# Side-chain edits at the interface between an antibody Fv and L-rhamnose mutarotase

The target was L-rhamnose mutarotase: MNPCLHLAQFAFIYSDNFEAAGHVKSVYLSEKKQEKWMPSTSEKFVYALDLKDDPDLIAQYKAWHAPGQVPAAINASIRDAGIAALEIYLVGNRMFMILTPGPDFDADRKAAADAASEDVQKWEALMWEFQQALPFAAPGQKWVAMDRIYSLAEQI

The starting binder was an antibody Fv: VH: EVQLVQSGAEVKKPGSSVKVSCKASGGTSSNDEFSWVRQAPGQGLEWMGAILPMFDKTNYAQKFQGRVTITADESTSTAYMELSSLRSEDTAVYYCARSKLVLRPLAYWGQGTLVTVSS VL: NFMLTQPHSVSESPGKTVTISCTRSSGDIGLTKIQWYQQRPGSAPTTVIYENDKLASGVPDRFSGSIDSSSNSASLTISGLKTEDEADYYCQSSDYKNIQMVFGGGTKLTVL

Computed backbone of the complex, before any changes:
């Protein structure tokens, strides 16, 4: 039971989020004097993933996410992670997930909780029957973090 | 090689309940959904409901909501359907059937269980 | 909600071809998957066609399925009819919006 597998999963998630819009945002934020605006008022994490391009599987995937259809344990896992909002959008077979963190959100804590939860692991296995990796995803990567390439708030 | 074996025929009085079992063997998957479909004498097939045992997730046809309870025991690969407040029009053959995922094509069918409701 | 409508019965002679229709009352049948089940007298149903036009294992290729979006219908076609094809046939589709399976009323095929 290799701790490196857990750390690789953790580093993968952490690296993607931390490096999103990556070095420019990191440099921008390190100059604290310019941060009178706080990203916490509009901070979001955005991810992409495809569905298999089969109308029947797409319809079934949507049915699983309809109000009242997601298993209670999965909804609880999301709330317990300190996520303030989580939405999934779909066009054709391509999905976008928008996660709004709450003040208690900790990506490391969520990754550890998911790894230890039999219900989350069963759900992830079931969802993979409908999902497929993006063409440019790294091996084993599921949801791919998206770069923010424009923000009106950053315009002069 | 998947086989679905159902419990035997039953004769019931009006107002009572019946519980039919369906045991799966031969290469079942944790993602399998069990559906219950009934057929009254000389009539067509009627979907009653289903369970995905992985999450204990049930869905019932509106007609049977409140009278049908579908359960499963993953350790024995067995699904159950209980129909309460029986009436003479509930006389039918009750089939279980299995699909790989929720509401996907029914690949395997049980032999059927005749339930006769008579006074 | 939608319904699937089938003719009550069809008949045809051995060696001929028969087509059984399945008409969807609402929504585009072209965006759905239709299954066909065969039920011989006294037996449980078995799958003959799944996902519109795919043959189930062990089903002879004289069985075929098709979709016609213009008439909003599916068809099961059996060529080279044999007496063992005499059975009831049901079309079926899933309603993912209302989380249910919908069966057609069934068609009795008689081979004379």
């Amino acid at each position: 039971m290799n701790p490196c597998l857990h750390l690789a999963q953790f580093a993968f998630i952490y690296s993607d989020n931390f490096e999103a819009a990556g070095h420019v945002k990191s440099v921008y934020l390190s100059e604290k004097k310019q941060e009178k605006w706080m990203p916490s008022t509009s901070e979001k994490f955005v991810y992409a993933l495809d569905l298999k391009d089969d109308p029947d599987l797409i319809a079934q995937y949507k049915a699983w996410h309809a109000p009242g259809q997601v298993p209670a344990a999965i909804n609880a896992s999301i709330r317990d992670a300190g996520i303030a909002a989580l939405e999934i959008y779909l066009v054709g077979n391509r999905m976008f997930m928008i996660l709004t963190p709450g003040p208690d959100f900790d990506a490391d804590r969520k990754a550890a909780a998911d790894a230890a939860s039999e219900d989350v692991q069963k759900w992830e296995a079931l969802m993979w029957e409908f999902q497929q990796a993006l063409p440019f995803a790294a091996p084993g990567q599921k949801w791919v973090a998206m770069d923010r390439i424009y923000s009106l708030a950053e315009q002069i | 090689e998947v086989q679905l074996v159902q419990s035997g025929a039953e004769v019931k009085k009006p107002g009572s309940s019946v519980k039919v079992s369906c045991k799966a063997s031969g290469g079942t998957s944790s993602n399998d959904e069990f559906s219950w479909v009934r057929q009254a004498p000389g009539q067509g097939l009627e979907w009653m409901g289903a369970i995905l045992p992985m999450f204990d997730k049930t869905n019932y046809a509106q007609k049977f909501q409140g009278r049908v309870t579908i359960t499963a025991d993953e350790s024995t690969s067995t699904a159950y359907m209980e129909l309460s407040s029986l009436r003479s029009e509930d006389t039918a053959v009750y089939y279980c059937a299995r699909s790989k995922l929720v509401l996907r094509p029914l690949a395997y069918w049980g032999q059927g269980t005749l339930v006769t409701v008579s006074s | 909600n939608f319904m699937l409508t089938q003719p009550h019965s069809v008949s045809e002679s051995p060696g001929k071809t028969v087509t059984i229709s399945c008409t969807r009352s609402s929504g585009d049948i072209g965006l759905t998957k239709i299954q066909w089940y065969q039920q011989r007298p006294g037996s449980a149903p078995t799958t003959v066609i799944y996902e519109n036009d795919k043959l189930a294992s062990g089903v002879p290729d004289r069985f075929s399925g098709s979709i016609d979006s213009s008439s909003n219908s599916a068809s099961l076609t059996i060529s080279g009819l044999k007496t063992e094809d005499e059975a009831d046939y049901y079309c079926q589709s899933s309603d993912y919006k209302n989380i249910q399976m919908v069966f057609g009323g069934g068609t009795k095929l008689t081979v004379l």

The site was largely helical, with one stretch running from D54 to P71 and another from K122 to F130. It combined acidic residues (D54, D56, E129) with hydrophobic ones (W64, W123, L126, F130) and the amides of Q60 and Q69. Binder residues are always marked heavy or light, unmarked residues belong to the target, and numbering is sequential along each chain.

Each mutant was built on the best design so far, the reference, and compared with it. All structures and outcomes were computed predictions, untested by experiment.

## 1. Heavy K57S

Heavy K57, in CDR-H2, lay against W64 and Q69 and hydrogen-bonded to the latter. With serine in its place, predicted binding was weaker. The mutant could not be placed reliably, but serine was probably too short to reach these partners.

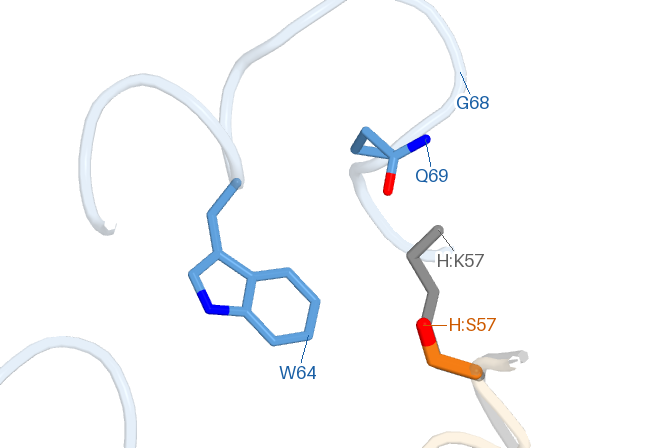
Heavy K57S is shown near W64, G68 and Q69, with the old side chain gray, the new one orange and target residues blue. Here and below, any dashes link polar atoms that lie close in one sampled model; the text counts only contacts that most of the models share.

## 2. Heavy N31R and heavy K100H

Heavy N31 (CDR-H1), which only grazed E129, became arginine, while heavy K100 (CDR-H3), which had no stable target contact, became histidine. This mutant was a better predicted binder and became the reference. The arginine packed against L126 and formed a salt bridge with E129, to which the histidine also hydrogen-bonded. Engaging this carboxylate plausibly helped, although the comparison could not separate the two edits.

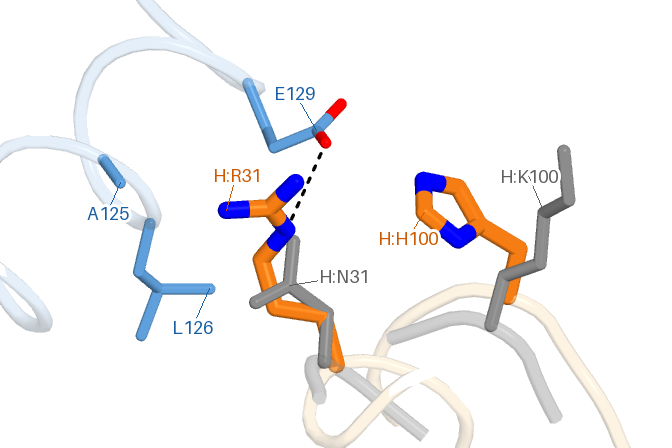
Heavy N31R and heavy K100H are shown with A125, L126 and E129.

## 3. Heavy L101Y

Tyrosine replaced heavy L101, a CDR-H3 residue resting on E129 and F130. Predicted binding hardly changed, and leucine was retained. The ring met L126 and E129, while heavy R31 and heavy M54 lost their packing on L126, suggesting that contacts were merely redistributed.

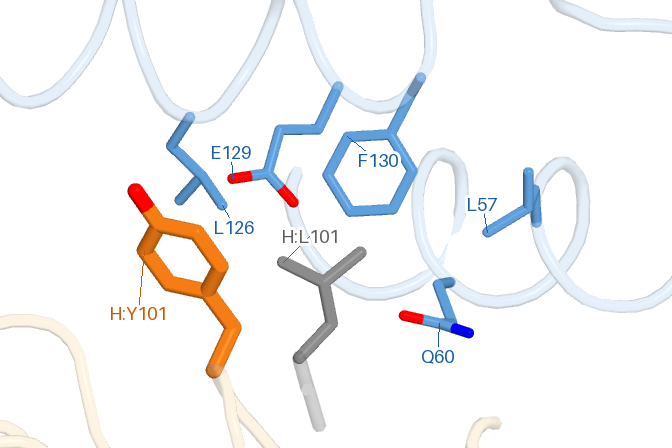
Heavy L101Y appears among L57, Q60, L126, E129 and F130.

## 4. Light K33P

Light K33, in CDR-L1, formed salt bridges with D54 and D56. The modelled interface deteriorated when it became proline. Packing on D56 survived, but both bridges disappeared. Proline donates no hydrogen bonds from its side chain or backbone, which probably made it a poor partner for these aspartates.

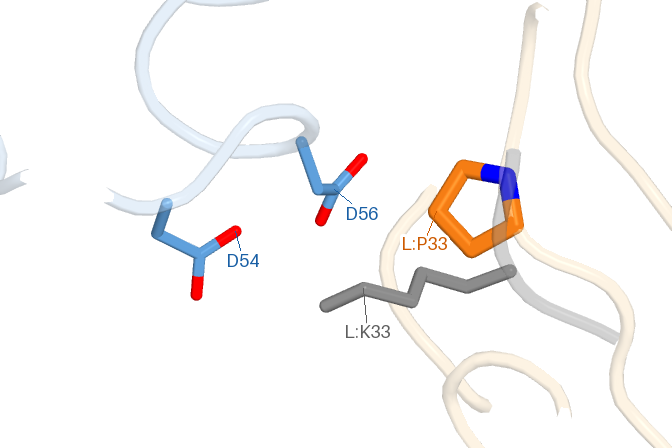
Light K33P is shown beside D54 and D56.

## 5. Light T32A

The neighbouring light T32, which only brushed D56, was shortened to alanine. The mutant was an equivalent predicted binder, so the reference stood. Alanine remained just as peripheral, and a new backbone hydrogen bond between light K33 and D56 brought no evident benefit.

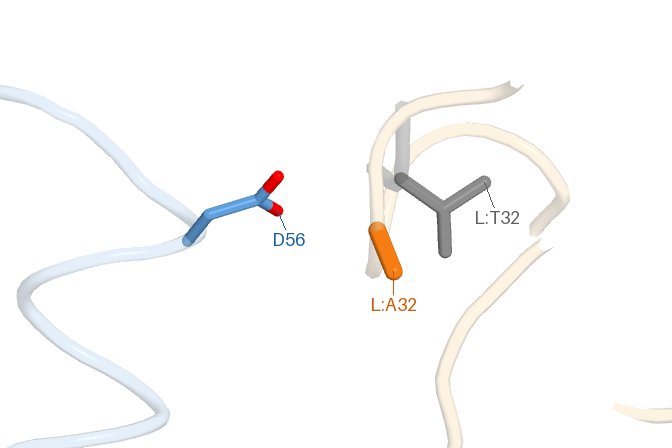
Light T32A is drawn with D56.

## 6. Heavy F55N and heavy R104Y

Asparagine replaced heavy F55 (CDR-H2), which nestled against P71, D119, K122 and W123, and tyrosine replaced heavy R104 (CDR-H3), which skimmed L57 and Q60. Predicted binding was far weaker, and no reliable bound arrangement emerged. Removal of the well-packed phenyl ring was a plausible cause, but neither edit was examined alone.

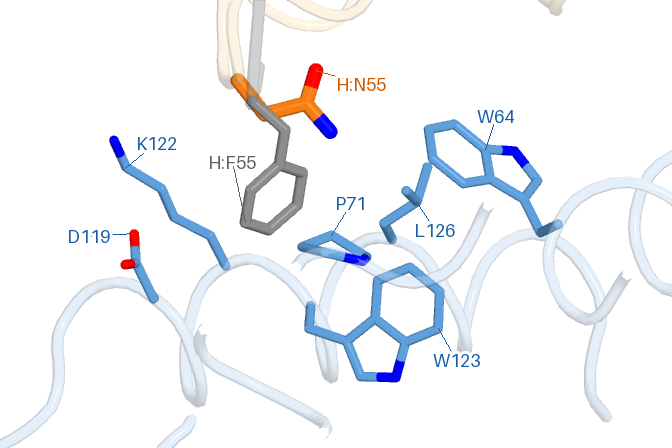
Heavy F55N is superimposed on the reference pose, with W64, P71, D119, K122, W123 and L126.

## 7. Heavy R104Y and light Y96V

The same edit of the loosely engaged heavy R104 was paired with valine at light Y96, a CDR-L3 residue lying across D56, A59 and Q60. The result was a poorer predicted binder. Heavy Y104 packed against Q60, and light V96 kept A59 and Q60 but no longer reached D56. Reduced coverage of this helix or the loss of positive charge near it could have been responsible.

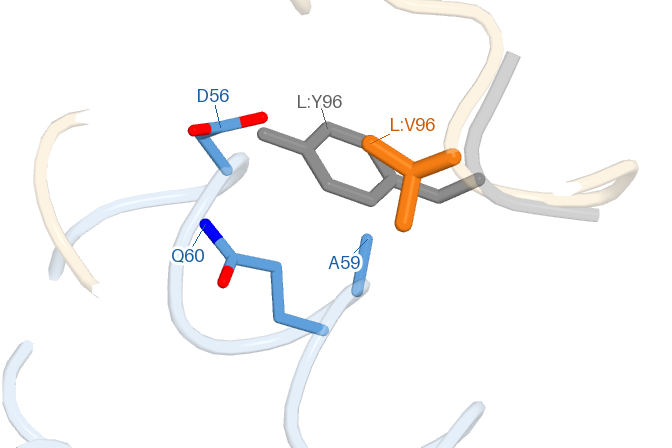
Light Y96V is shown against D56, A59 and Q60.

## 8. Heavy V102Y

Heavy V102, in CDR-H3, contacted Q60 through packing and a backbone hydrogen bond. Tyrosine left predicted binding about the same and was not adopted. It lay instead on A63 and W64 and hydrogen-bonded to Q69, while heavy H100 lost its bond to E129. Gains and losses apparently cancelled.

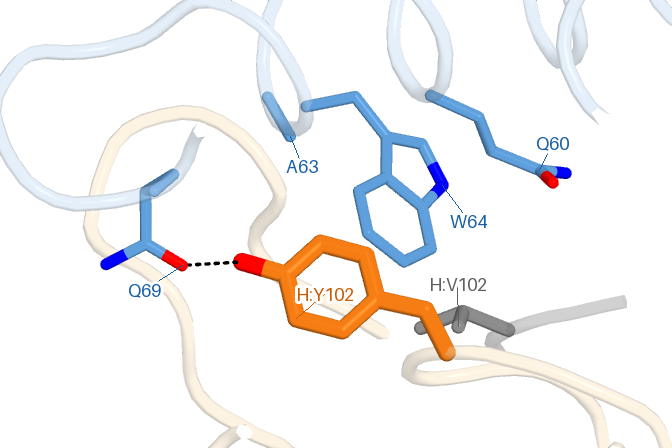
Heavy V102Y appears with Q60, A63, W64 and Q69.

## 9. Heavy L52F

Heavy L52, which leaned on W64 from CDR-H2, became phenylalanine. The modelled interface improved, and the edit was carried forward. The ring kept W64 and also reached L126, so its larger nonpolar surface probably helped by spanning the two stretches of the site.

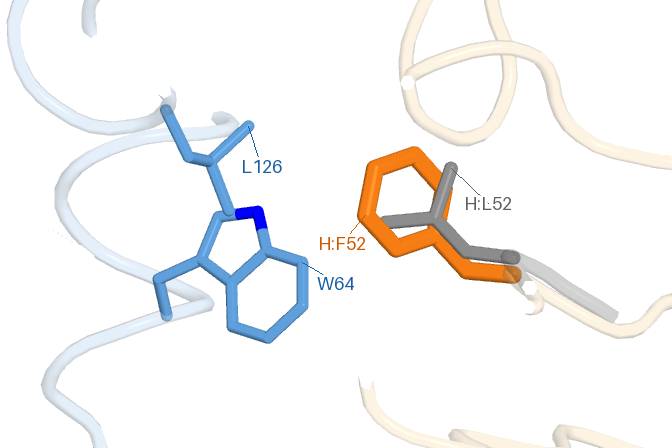
Heavy L52F is drawn with W64 and L126.

## 10. Light I99W

Tryptophan replaced light I99, a CDR-L3 residue in marginal contact with A63. Predicted binding was stronger, making this mutant the reference. The tryptophan covered Q60, A63, W64 and Q69 and hydrogen-bonded to Q69. Its broad ring and NH donor seemed to suit this partly polar surface, outweighing the loss of heavy V102 packing on Q60.

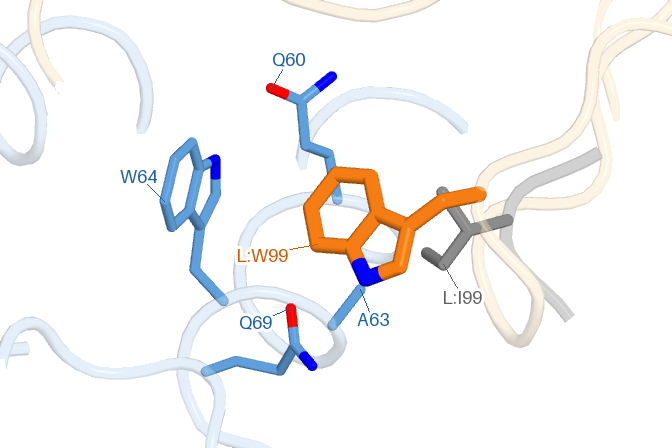
Light I99W is shown among Q60, A63, W64 and Q69.

## 11. Light T32H

Light T32, still at the fringe of D56, became histidine. The modelled interface was essentially as good as before, and threonine stayed. Like alanine, histidine scarcely met D56, suggesting that this side chain contributed little.

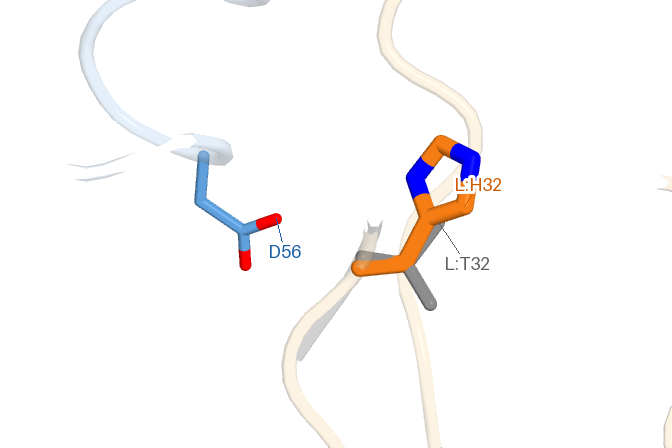
Light T32H appears beside D56.

## 12. Heavy R31N

Heavy R31, which packed against L126 and E129 and formed a salt bridge with the latter, reverted to asparagine. Predicted binding was similar, and the reference kept arginine. Asparagine hydrogen-bonded to E129, so the salt bridge appeared dispensable in this background. Heavy K100H may therefore have mattered more in mutant 2.

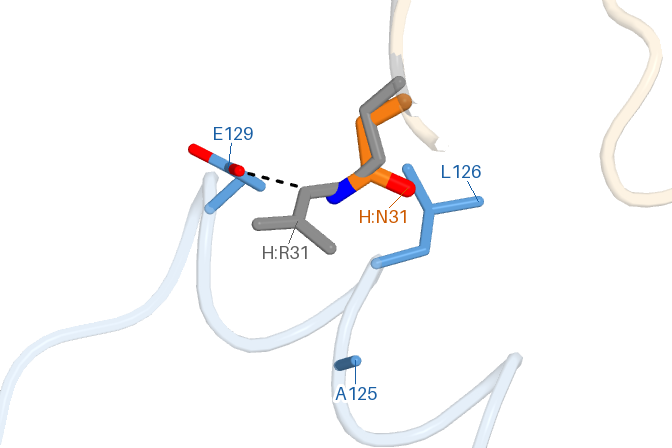
Heavy R31N is shown with A125, L126 and E129.

## 13. Light K33N

Light K33 now had a salt bridge to D54, packing on P55 and D56, and a backbone hydrogen bond to D56. Changing it to asparagine gave a better predicted binder and a new reference. A hydrogen bond to D54 replaced the bridge, and the residue's other contacts persisted. A compact donor may have fitted more comfortably, although the contacts alone did not explain the gain.

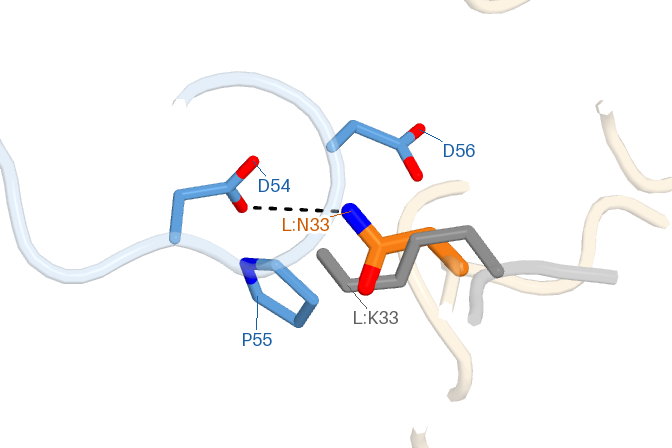
Light K33N is drawn with D54, P55 and D56.

## 14. Heavy L101N

Heavy L101, still resting on E129 and F130, was replaced by asparagine. The modelled interface deteriorated. The amide hydrogen-bonded to E129 but lost leucine's packing. Since tyrosine had been tolerated, the position seemed to need nonpolar surface more than a particular shape.

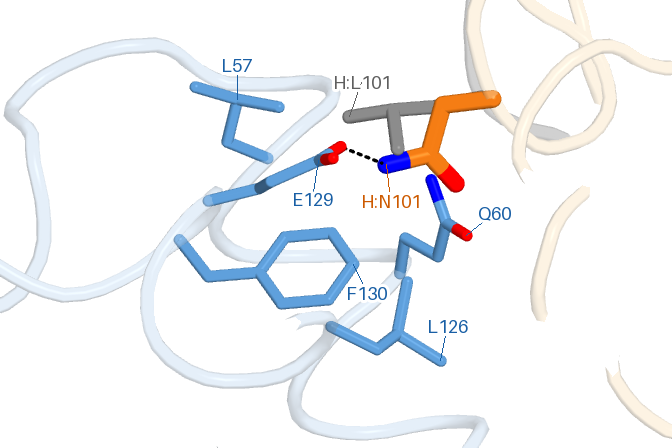
Heavy L101N appears among L57, Q60, L126, E129 and F130.

## The final design and the preferences of the site

Mutant 13 was the best design overall: VH: EVQLVQSGAEVKKPGSSVKVSCKASGGTSSRDEFSWVRQAPGQGLEWMGAIFPMFDKTNYAQKFQGRVTITADESTSTAYMELSSLRSEDTAVYYCARSHLVLRPLAYWGQGTLVTVSS VL: NFMLTQPHSVSESPGKTVTISCTRSSGDIGLTNIQWYQQRPGSAPTTVIYENDKLASGVPDRFSGSIDSSSNSASLTISGLKTEDEADYYCQSSDYKNWQMVFGGGTKLTVL

It carried heavy N31R, heavy L52F, heavy K100H, light K33N and light I99W. It was a far better predicted binder than the starting Fv, and its interface was modelled with confidence.

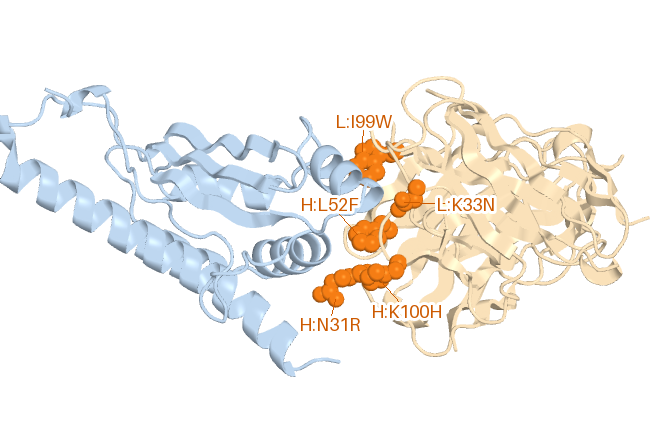
The final complex is shown with the target pale blue, the binder pale orange and the side chains that differ from the start as orange spheres.

The predictions favoured aromatic side chains around W64, with heavy F52 reaching across to L126 and light W99 also bonding to Q69. They supported keeping a long donor at heavy 57 for Q69 and a sizeable, largely nonpolar residue at heavy 101. Heavy F55, heavy R104 and light Y96 also seemed worth retaining, though the evidence came only from paired edits.

The acidic residues appeared to need hydrogen-bond partners without requiring a positive charge: light N33 served D54 and D56, while heavy H100 and either arginine or asparagine at heavy 31 served E129. Light 32 and heavy 102 tolerated the changes tried but gained nothing. The predictions argued against serine at heavy 57, proline at light 33, a small polar residue at heavy 101 and, more tentatively, removing aromatic rings already seated on the target.